# A minibinder against copper-containing nitrite reductase

The target is the copper-containing nitrite reductase from Cytophagales.

Target sequence: MSKNSICLTLLILIFASCGQSKTSNENTLATIKDTKILQYAIEGKVLYENYCANCHQKDGTGLGKLIPPLNPSDYMLADIGRTARIIKHGQKGEIEVNGVKYDQVMPSNPRLTNMEIAQIMTYIYNIWGNKEGVIDANRVGDYLQEKSTAED

Starting binder: SKEEADRAEAEFLRTAKDLREQGLEALRRELGGRFTPEKENQFDAAHMQVTIKAYREFKAIQALRAALQ

The two are predicted to dock like this:
Amino acid sequence: MSKNSICLTLLILIFASCGQSKTSNENTLATIKDTKILQYAIEGKVLYENYCANCHQKDGTGLGKLIPPLNPSDYMLADIGRTARIIKHGQKGEIEVNGVKYDQVMPSNPRLTNMEIAQIMTYIYNIWGNKEGVIDANRVGDYLQEKSTAED
Amino acid sequence: SKEEADRAEAEFLRTAKDLREQGLEALRRELGGRFTPEKENQFDAAHMQVTIKAYREFKAIQALRAALQ
């Protein structure tokens, strides 16, 4: 009896130490000091989990070669306005993220409001080592109306 | 081998694109003039969720095979 209990306890302790892949240096909501950024990002996290995390994962690392990462993403950081347009309108065609090619369709989110997109973007642009500051609804509105000159 | 695993993954990703195109074509034939951008978006969202589940199973099988070698 005690031998079997000791073995099960040891197995549980071994499995309890499963923090090998954690990164201790990532920004999290707890590290955000500016109250306005934090208020946007708290609601942005809820929206991210509802609209984005099913594909991009809760930690933003994507899914192999199927779904590109956001954490980190040279593609996302290169053009903040493009990110707003992708969230709203989706993405088709091949892109390259961190040297890896992705060519699956990202569906649109036409019912997300400018404020909701602003909250999502404030979340993803102020965690994972990012420090963009507040992305507000007016900035999102401007981004959604812009045509990218890099597209030509 | 790693080369075989990479080739199988490329095949999976290509097949996912082909299945999307075939499913959209079938949906367009079914709906005719009732096919809309909203219907396409709903299809793409649903197809991606199925593809994600299949991809996770595929990667789990690849990992198991690698561990048995």
């Amino acid at each position: 009896m005690s031998k079997n209990s000791i073995c099960l306890t040891l197995l549980i302790l071994i499995f309890a130490s499963c923090g090998q892949s954690k990164t201790s240096n990532e920004n999290t909501l707890a590290t955000i000091k500016d109250t306005k950024i934090l208020q946007y990002a708290i609601e942005g996290k809820v929206l991210y989990e509802n609209y984005c995390a099913n594909c991009h994962q809760k930690d933003g690392t994507g899914l192999g070669k199927l779904i590109p990462p956001l954490n980190p993403s040279d593609y996302m950081l290169a053009d903040i306005g493009r990110t707003a347009r992708i969230i709203k309108h989706g993405q088709k065609g091949e892109i390259e993220v961190n040297g890896v090619k992705y060519d699956q369709v990202m569906p649109s989110n036409p019912r997300l409001t400018n404020m909701e997109i602003a909250q999502i973007m404030t979340y993803i642009y102020n965690i994972w080592g990012n420090k963009e500051g507040v992305i507000d609804a007016n900035r999102v509105g401007d981004y959604l109306q812009e045509k990218s000159t890099a597209e030509d | 081998s790693k080369e075989e695993a990479d080739r199988a993954e490329a095949e999976f990703l290509r097949t996912a694109k082909d299945l999307r195109e075939q499913g959209l074509e079938a949906l367009r034939r079914e709906l005719g003039g009732r096919f809309t951008p909203e219907k396409e978006n709903q299809f793409d969202a649903a197809h991606m969720q199925v593809t994600i589940k299949a991809y996770r199973e595929f990667k789990a099988i690849q990992a198991l095979r690698a561990a048995l070698q």

Nothing here has been measured; every structure and every effect on binding is a computed prediction.

## Around the target's Lys65 loop and Cys55

The first variant changes the binder's leucine 13 to isoleucine, which seems to diminish predicted affinity. Leu13 sits on helix 1, where it rests against the target's Lys65 and Leu66 and makes a backbone hydrogen bond to the target's Gln104. With isoleucine, the binder cannot be placed reliably on the target. The two side chains are equal in size and similarly hydrophobic, so the likely problem is shape, since isoleucine branches right beside the backbone. The starting design remains the current lead.

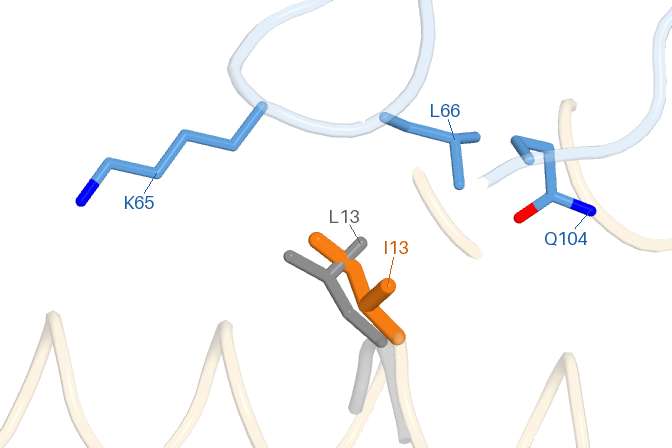
Leucine 13 to isoleucine, with the old side chain in gray, the new one in orange, and the target's Lys65, Leu66 and Gln104 in blue. Throughout, dashed lines are the polar contacts of just the one model drawn; a bond that most other predictions lack is treated as absent in the text.

Methionine 48 to leucine, on binder helix 2, is predicted to bind worse than the current lead. Met48 lies against the target's Ile67, whereas leucine leaves that partner for the target's Cys55, Gln104 and Pro107. Elsewhere, binder Asn41 picks up target Pro107 and binder Gln49 hydrogen-bonds to target Asn54, but Leu13 loses its backbone bond to Gln104. The new contacts apparently do not make up for those given away.

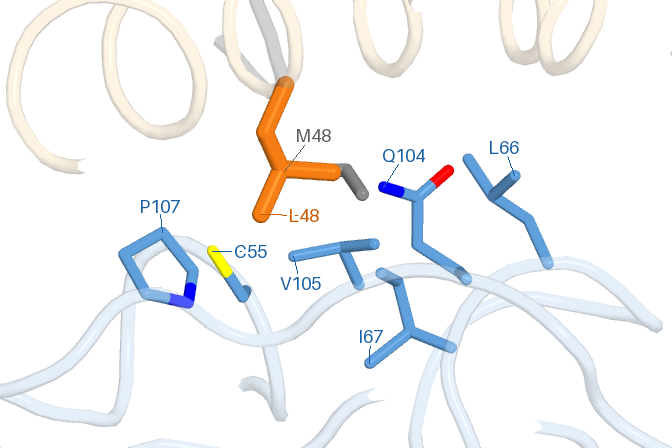
Methionine 48 to leucine, among the target's Cys55, Leu66, Ile67, Gln104, Val105 and Pro107.

After changing leucine 13 to phenylalanine, modelled binding is greatly reduced. No dependable bound arrangement emerges, so the ring's contacts are unknown. A rigid aromatic group may simply be too large for the space leucine fills beside the target's Lys65 and Leu66.

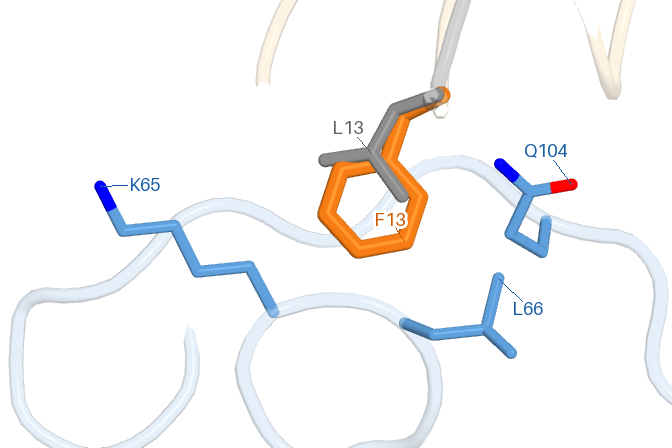
Leucine 13 to phenylalanine, overlaid on the earlier design's pose beside the target's Lys65, Leu66 and Gln104.

The computed effect of glutamate 9 to alanine is a large loss of binding. Glu9, a turn before Leu13 on helix 1, lies along the target's Lys65, and the alanine variant has no well-defined placement. Although the original contact is packing rather than a salt bridge, a long acidic side chain is a natural neighbour for lysine, and both its reach and its charge could matter.

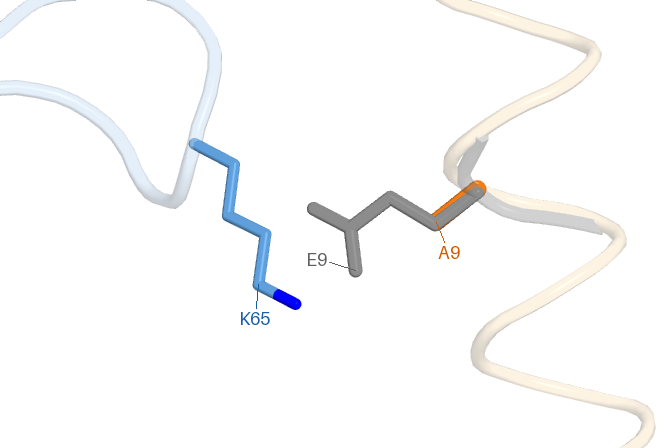
Glutamate 9 to alanine, next to the target's Lys65.

Isoleucine 52 to asparagine appears to cut predicted affinity sharply. From helix 2, Ile52 presses against the target's Cys55 and Leu63, linking a helical residue with a loop residue. With asparagine, the docking becomes uncertain. A polar amide is probably a poor cover for this nonpolar patch, because it would shed water without finding good hydrogen-bond partners.

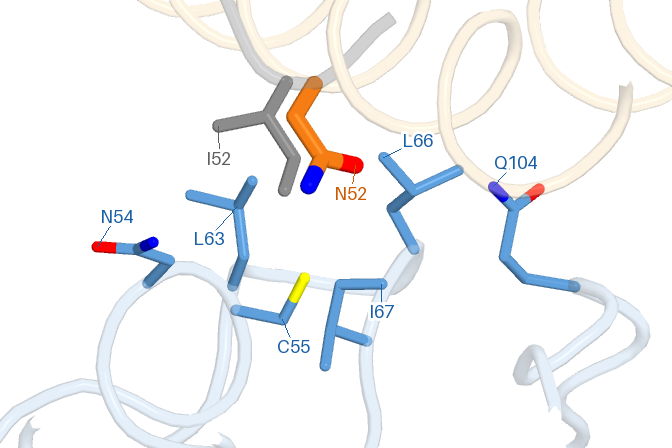
Isoleucine 52 to asparagine, with the target's Asn54, Cys55, Leu63, Leu66, Ile67 and Gln104.

Set against the current lead, threonine 51 to glutamate comes out far worse in the prediction. The binder's Thr51 touches the target's Leu66, which Leu13 also contacts from the other helix. The variant gives no trustworthy complex, plausibly because it brings a longer, charged side chain up against that hydrophobic residue.

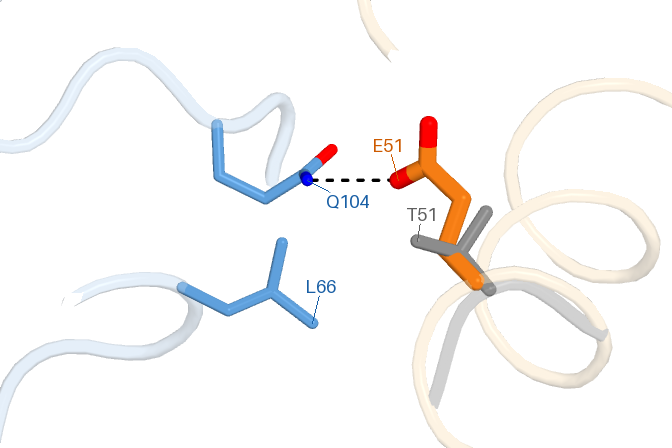
Threonine 51 to glutamate, near the target's Leu66 and Gln104.

With leucine 13 to valine, binding is expected to be reduced. Leucine's contacts with the target's Lys65, Leu66 and Gln104 again give way to an uncertain placement. Valine branches beside the backbone as isoleucine does and is shorter too, so it may neither suit the helix nor reach the target as well as leucine.

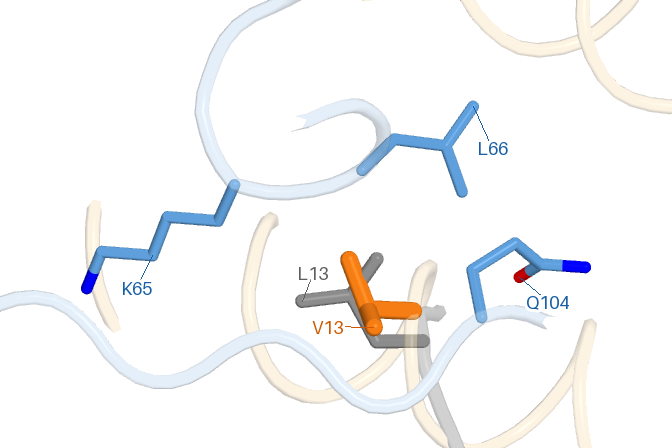
Leucine 13 to valine, facing the target's Lys65, Leu66 and Gln104.

The effect of leucine 13 to histidine is a steep fall in predicted binding. The model cannot settle on a complex, but a polar ring seems a poor match for the target's Leu66 and the hydrocarbon stem of Lys65. Both rings have fared worse here than isoleucine and valine, which suggests that aliphatic character matters alongside exact shape.

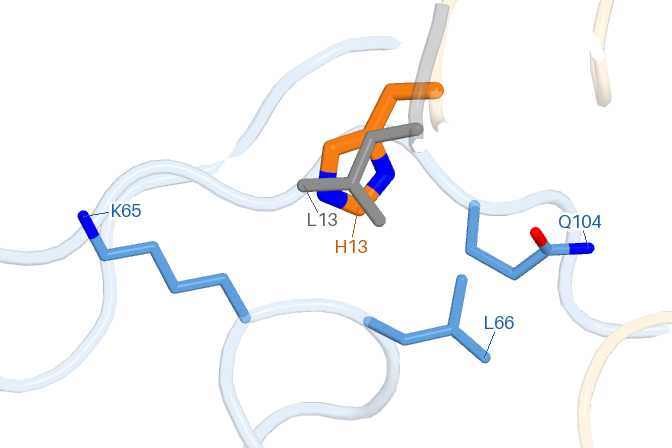
Leucine 13 to histidine, beside the target's Lys65, Leu66 and Gln104.

## The interface margins and the target's Val105 loop

Glutamine 49 to serine seems to weaken modelled affinity. In the current lead, this helix 2 residue only grazes the target's Asn54 and Cys55, and the shorter serine keeps no consistent contact at all. Even a light touch at the margin may therefore contribute, and glutamine has the length to make it.

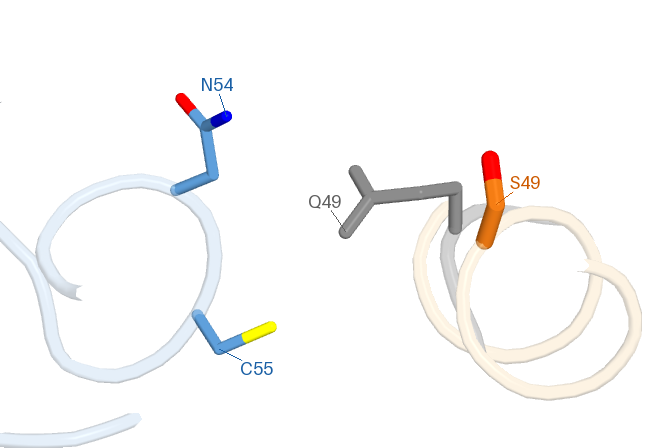
Glutamine 49 to serine, near the target's Asn54 and Cys55.

Aspartate 44 to asparagine is predicted to bind far better than the current lead, and this variant takes its place. On helix 2, both side chains sit against the target's Val105, so the substitution removes a negative charge while preserving shape and contact. A neutral amide is probably easier than a carboxylate to shield from water beside valine.

Two things also change further away. The binder's Arg20 is no longer close to the like-charged target Lys92, and binder Gln49 gains a hydrogen bond to target Asn54. Either might help, although the same bond appeared with Leu48 and did not rescue that variant. Asn44 is carried forward.

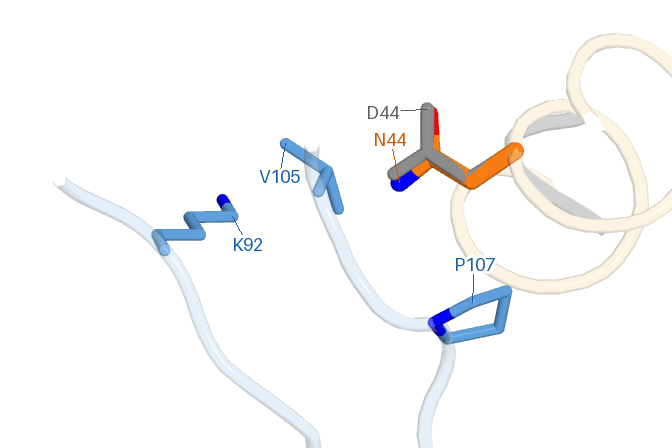
Aspartate 44 to asparagine, with the target's Lys92, Val105 and Pro107.

After aspartate 6 to glutamate, computed binding is essentially unchanged. Neither side chain engages the target consistently from this early position on helix 1, and the charge stays the same, so there is little for the interface to respond to. The current lead keeps Asp6.

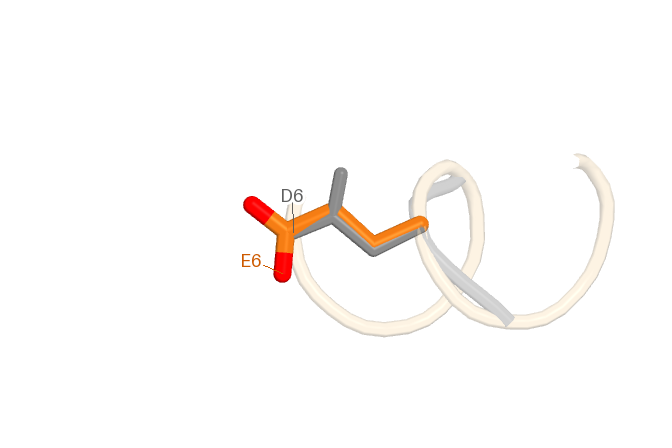
Aspartate 6 to glutamate, with no target residue near enough to be drawn.

The predicted effect of asparagine 44 to methionine, judged against the current lead, is a reduction in binding. Methionine still rests on the target's Val105, so the contacts do not explain the difference. Being uncharged is evidently not the whole requirement here, and asparagine's compact size or polarity may also count. Asn44 stays.

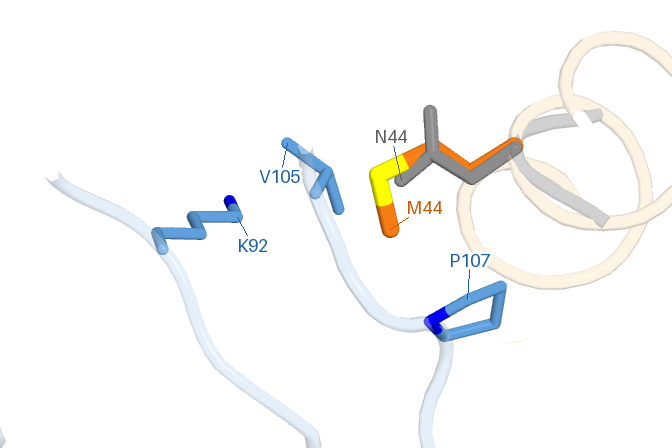
Asparagine 44 to methionine, beside the target's Lys92, Val105 and Pro107.

Asparagine 41 to arginine looks to lower predicted affinity drastically. In the current lead, Asn41 on helix 2 nestles against the target's Pro107 and Ser108 and hydrogen-bonds to both the backbone and the side chain of that serine. The arginine variant finds no convincing position on the target. Hydrogen bonds depend closely on distance and angle, and a much longer, charged side chain is unlikely to reproduce them.

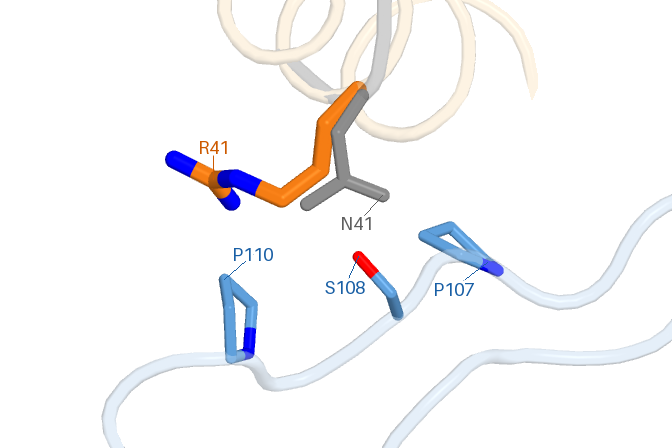
Asparagine 41 to arginine, by the target's Pro107, Ser108 and Pro110.

## The target's loop from Leu63 to Ile67

Compared with the current lead, methionine 48 to isoleucine is predicted to be about equivalent, and it is not kept. Isoleucine preserves the contact with the target's Ile67 and adds one with Pro107. Leucine at this position also reached Pro107, but it lost Ile67 and did worse. That points to Ile67 as the more important partner, with the caveat that the two variants were built on different leads.

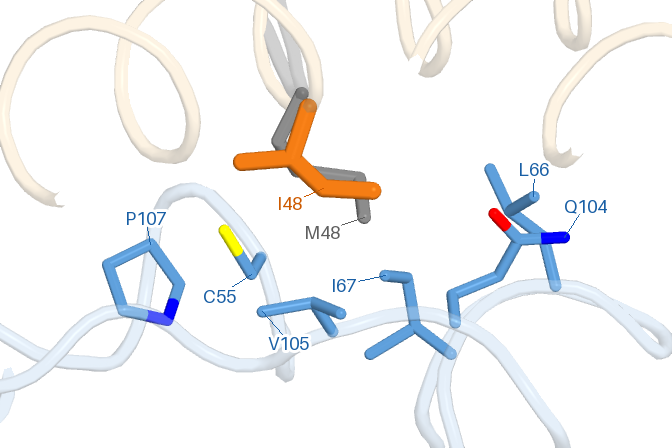
Methionine 48 to isoleucine, among the target's Cys55, Leu66, Ile67, Gln104, Val105 and Pro107.

Following glutamate 9 to tyrosine, expected binding is much weaker. The contact with the target's Lys65 disappears, and the ring finds no lasting partner in its place. A small neutral residue and a large one have now both done badly, which supports the idea that glutamate's charge or flexible reach is what suits the lysine.

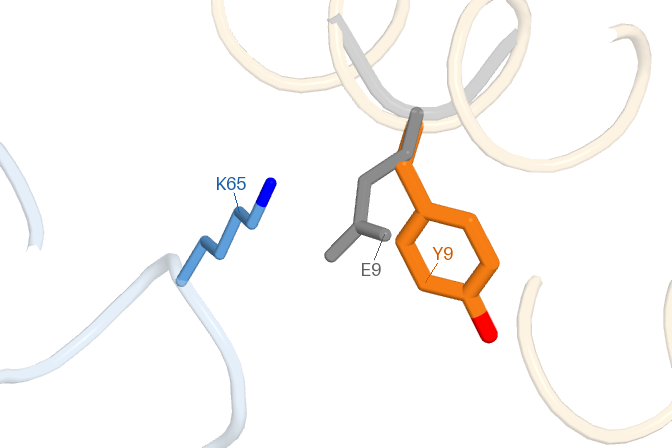
Glutamate 9 to tyrosine, shown with the target's Lys65.

The modelled effect of leucine 13 to arginine is a large reduction in binding. The complex is too uncertain to read contacts from, but arginine would bring a positive charge to where leucine meets the target's positive Lys65 and hydrophobic Leu66. Neither neighbour is likely to welcome it.

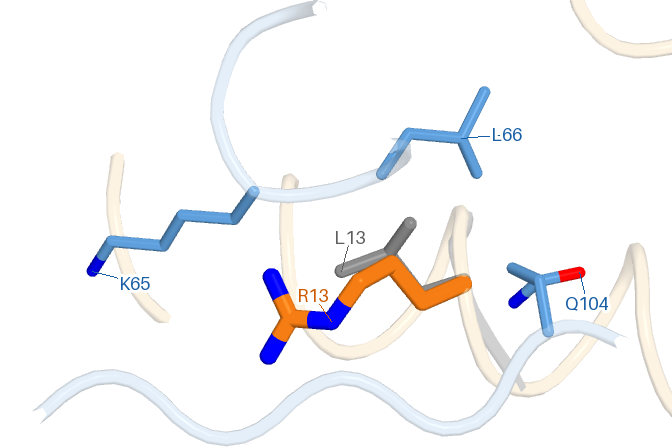
Leucine 13 to arginine, with the target's Lys65, Leu66 and Gln104.

Tyrosine 55 to phenylalanine seems to diminish computed affinity. On helix 2, either ring lies across the target's Leu63, Gly64 and Leu66, but only tyrosine hydrogen-bonds to the backbone of the target's Lys65. This is an unusually clean comparison: the hydroxyl goes and the packing survives, so the missing bond is the probable cause.

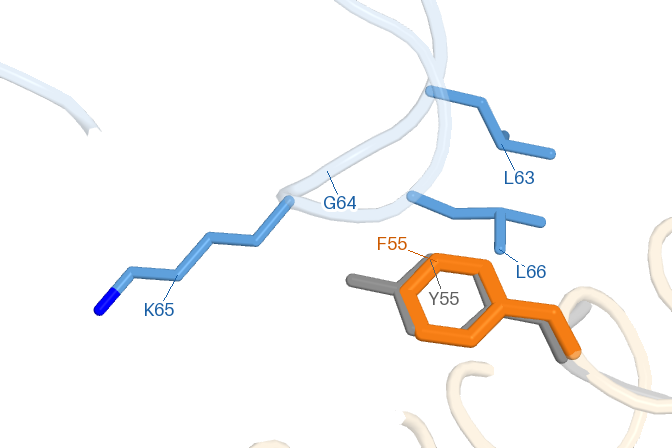
Tyrosine 55 to phenylalanine, against the target's Leu63, Gly64, Lys65 and Leu66.

## Helix 1 opposite the target's Asp103 and Gln104

Alanine 16 to phenylalanine is predicted to bind better than the current lead, and it is carried forward alongside Asn44. Ala16 only brushes the target's Gln104, and phenylalanine makes no persistent contact with the target, so the interface contacts do not account for the gain. The ring might steady the binder's own helices, but that is conjecture.

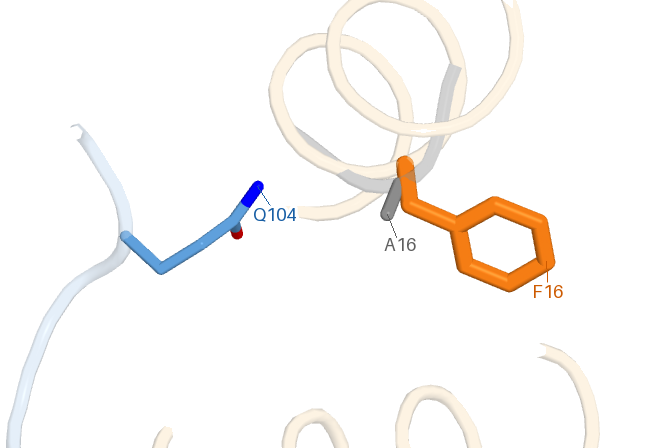
Alanine 16 to phenylalanine, near the target's Gln104.

After lysine 17 to histidine, predicted binding stays about the same. The binder's Lys17 both leans on the target's Asp103 and forms a salt bridge with it, while histidine keeps only the packing. The salt bridge thus seems to add little, as is common for ion pairs that compete with water. The current lead retains Lys17.

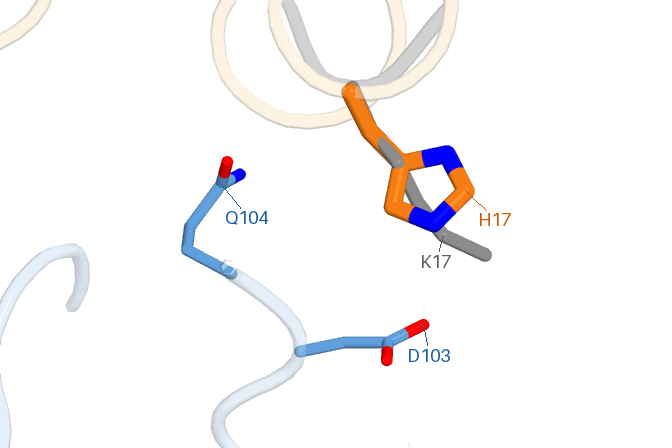
Lysine 17 to histidine, beside the target's Asp103 and Gln104.

## The interface as a whole

The best design combines aspartate 44 to asparagine with alanine 16 to phenylalanine. It is predicted to bind far better than the starting design, and its interface is modelled with confidence.

Final binder: SKEEADRAEAEFLRTFKDLREQGLEALRRELGGRFTPEKENQFNAAHMQVTIKAYREFKAIQALRAALQ

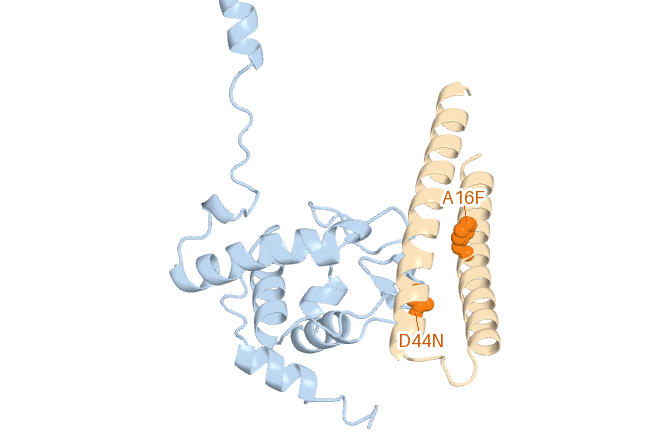
The whole final complex, with the target in pale blue, the binder in pale orange, and the side chains that differ from the start as orange spheres.

The predictions favor a binder that fits closely around the target's loop from Leu63 to Ile67. On binder helix 1, that means glutamate at position 9 beside target Lys65, and leucine at 13, where smaller, differently branched, aromatic and charged replacements all do worse. On helix 2, it means threonine at 51 against target Leu66, isoleucine at 52 over target Cys55 and Leu63, and tyrosine at 55 with its hydroxyl bonded to the loop's backbone. Position 48 does best with a hydrophobic side chain that reaches target Ile67, either methionine or isoleucine.

Along the target's loop from Asp103 to Ser108, the predictions favor compact neutral amides, with binder Asn41 bonding to Ser108 and binder Asn44 resting on Val105. They also prefer glutamine over serine at binder position 49 and, for reasons the contacts leave open, phenylalanine over alanine at 16. Positions 6 and 17 tolerate the substitution tried at each.

The main things to avoid, on this computed evidence, are a charge against the target's Leu66 or Val105, a polar group on its Cys55 and Leu63 patch, and substitutions that give up the hydrogen bonds to its loop backbones.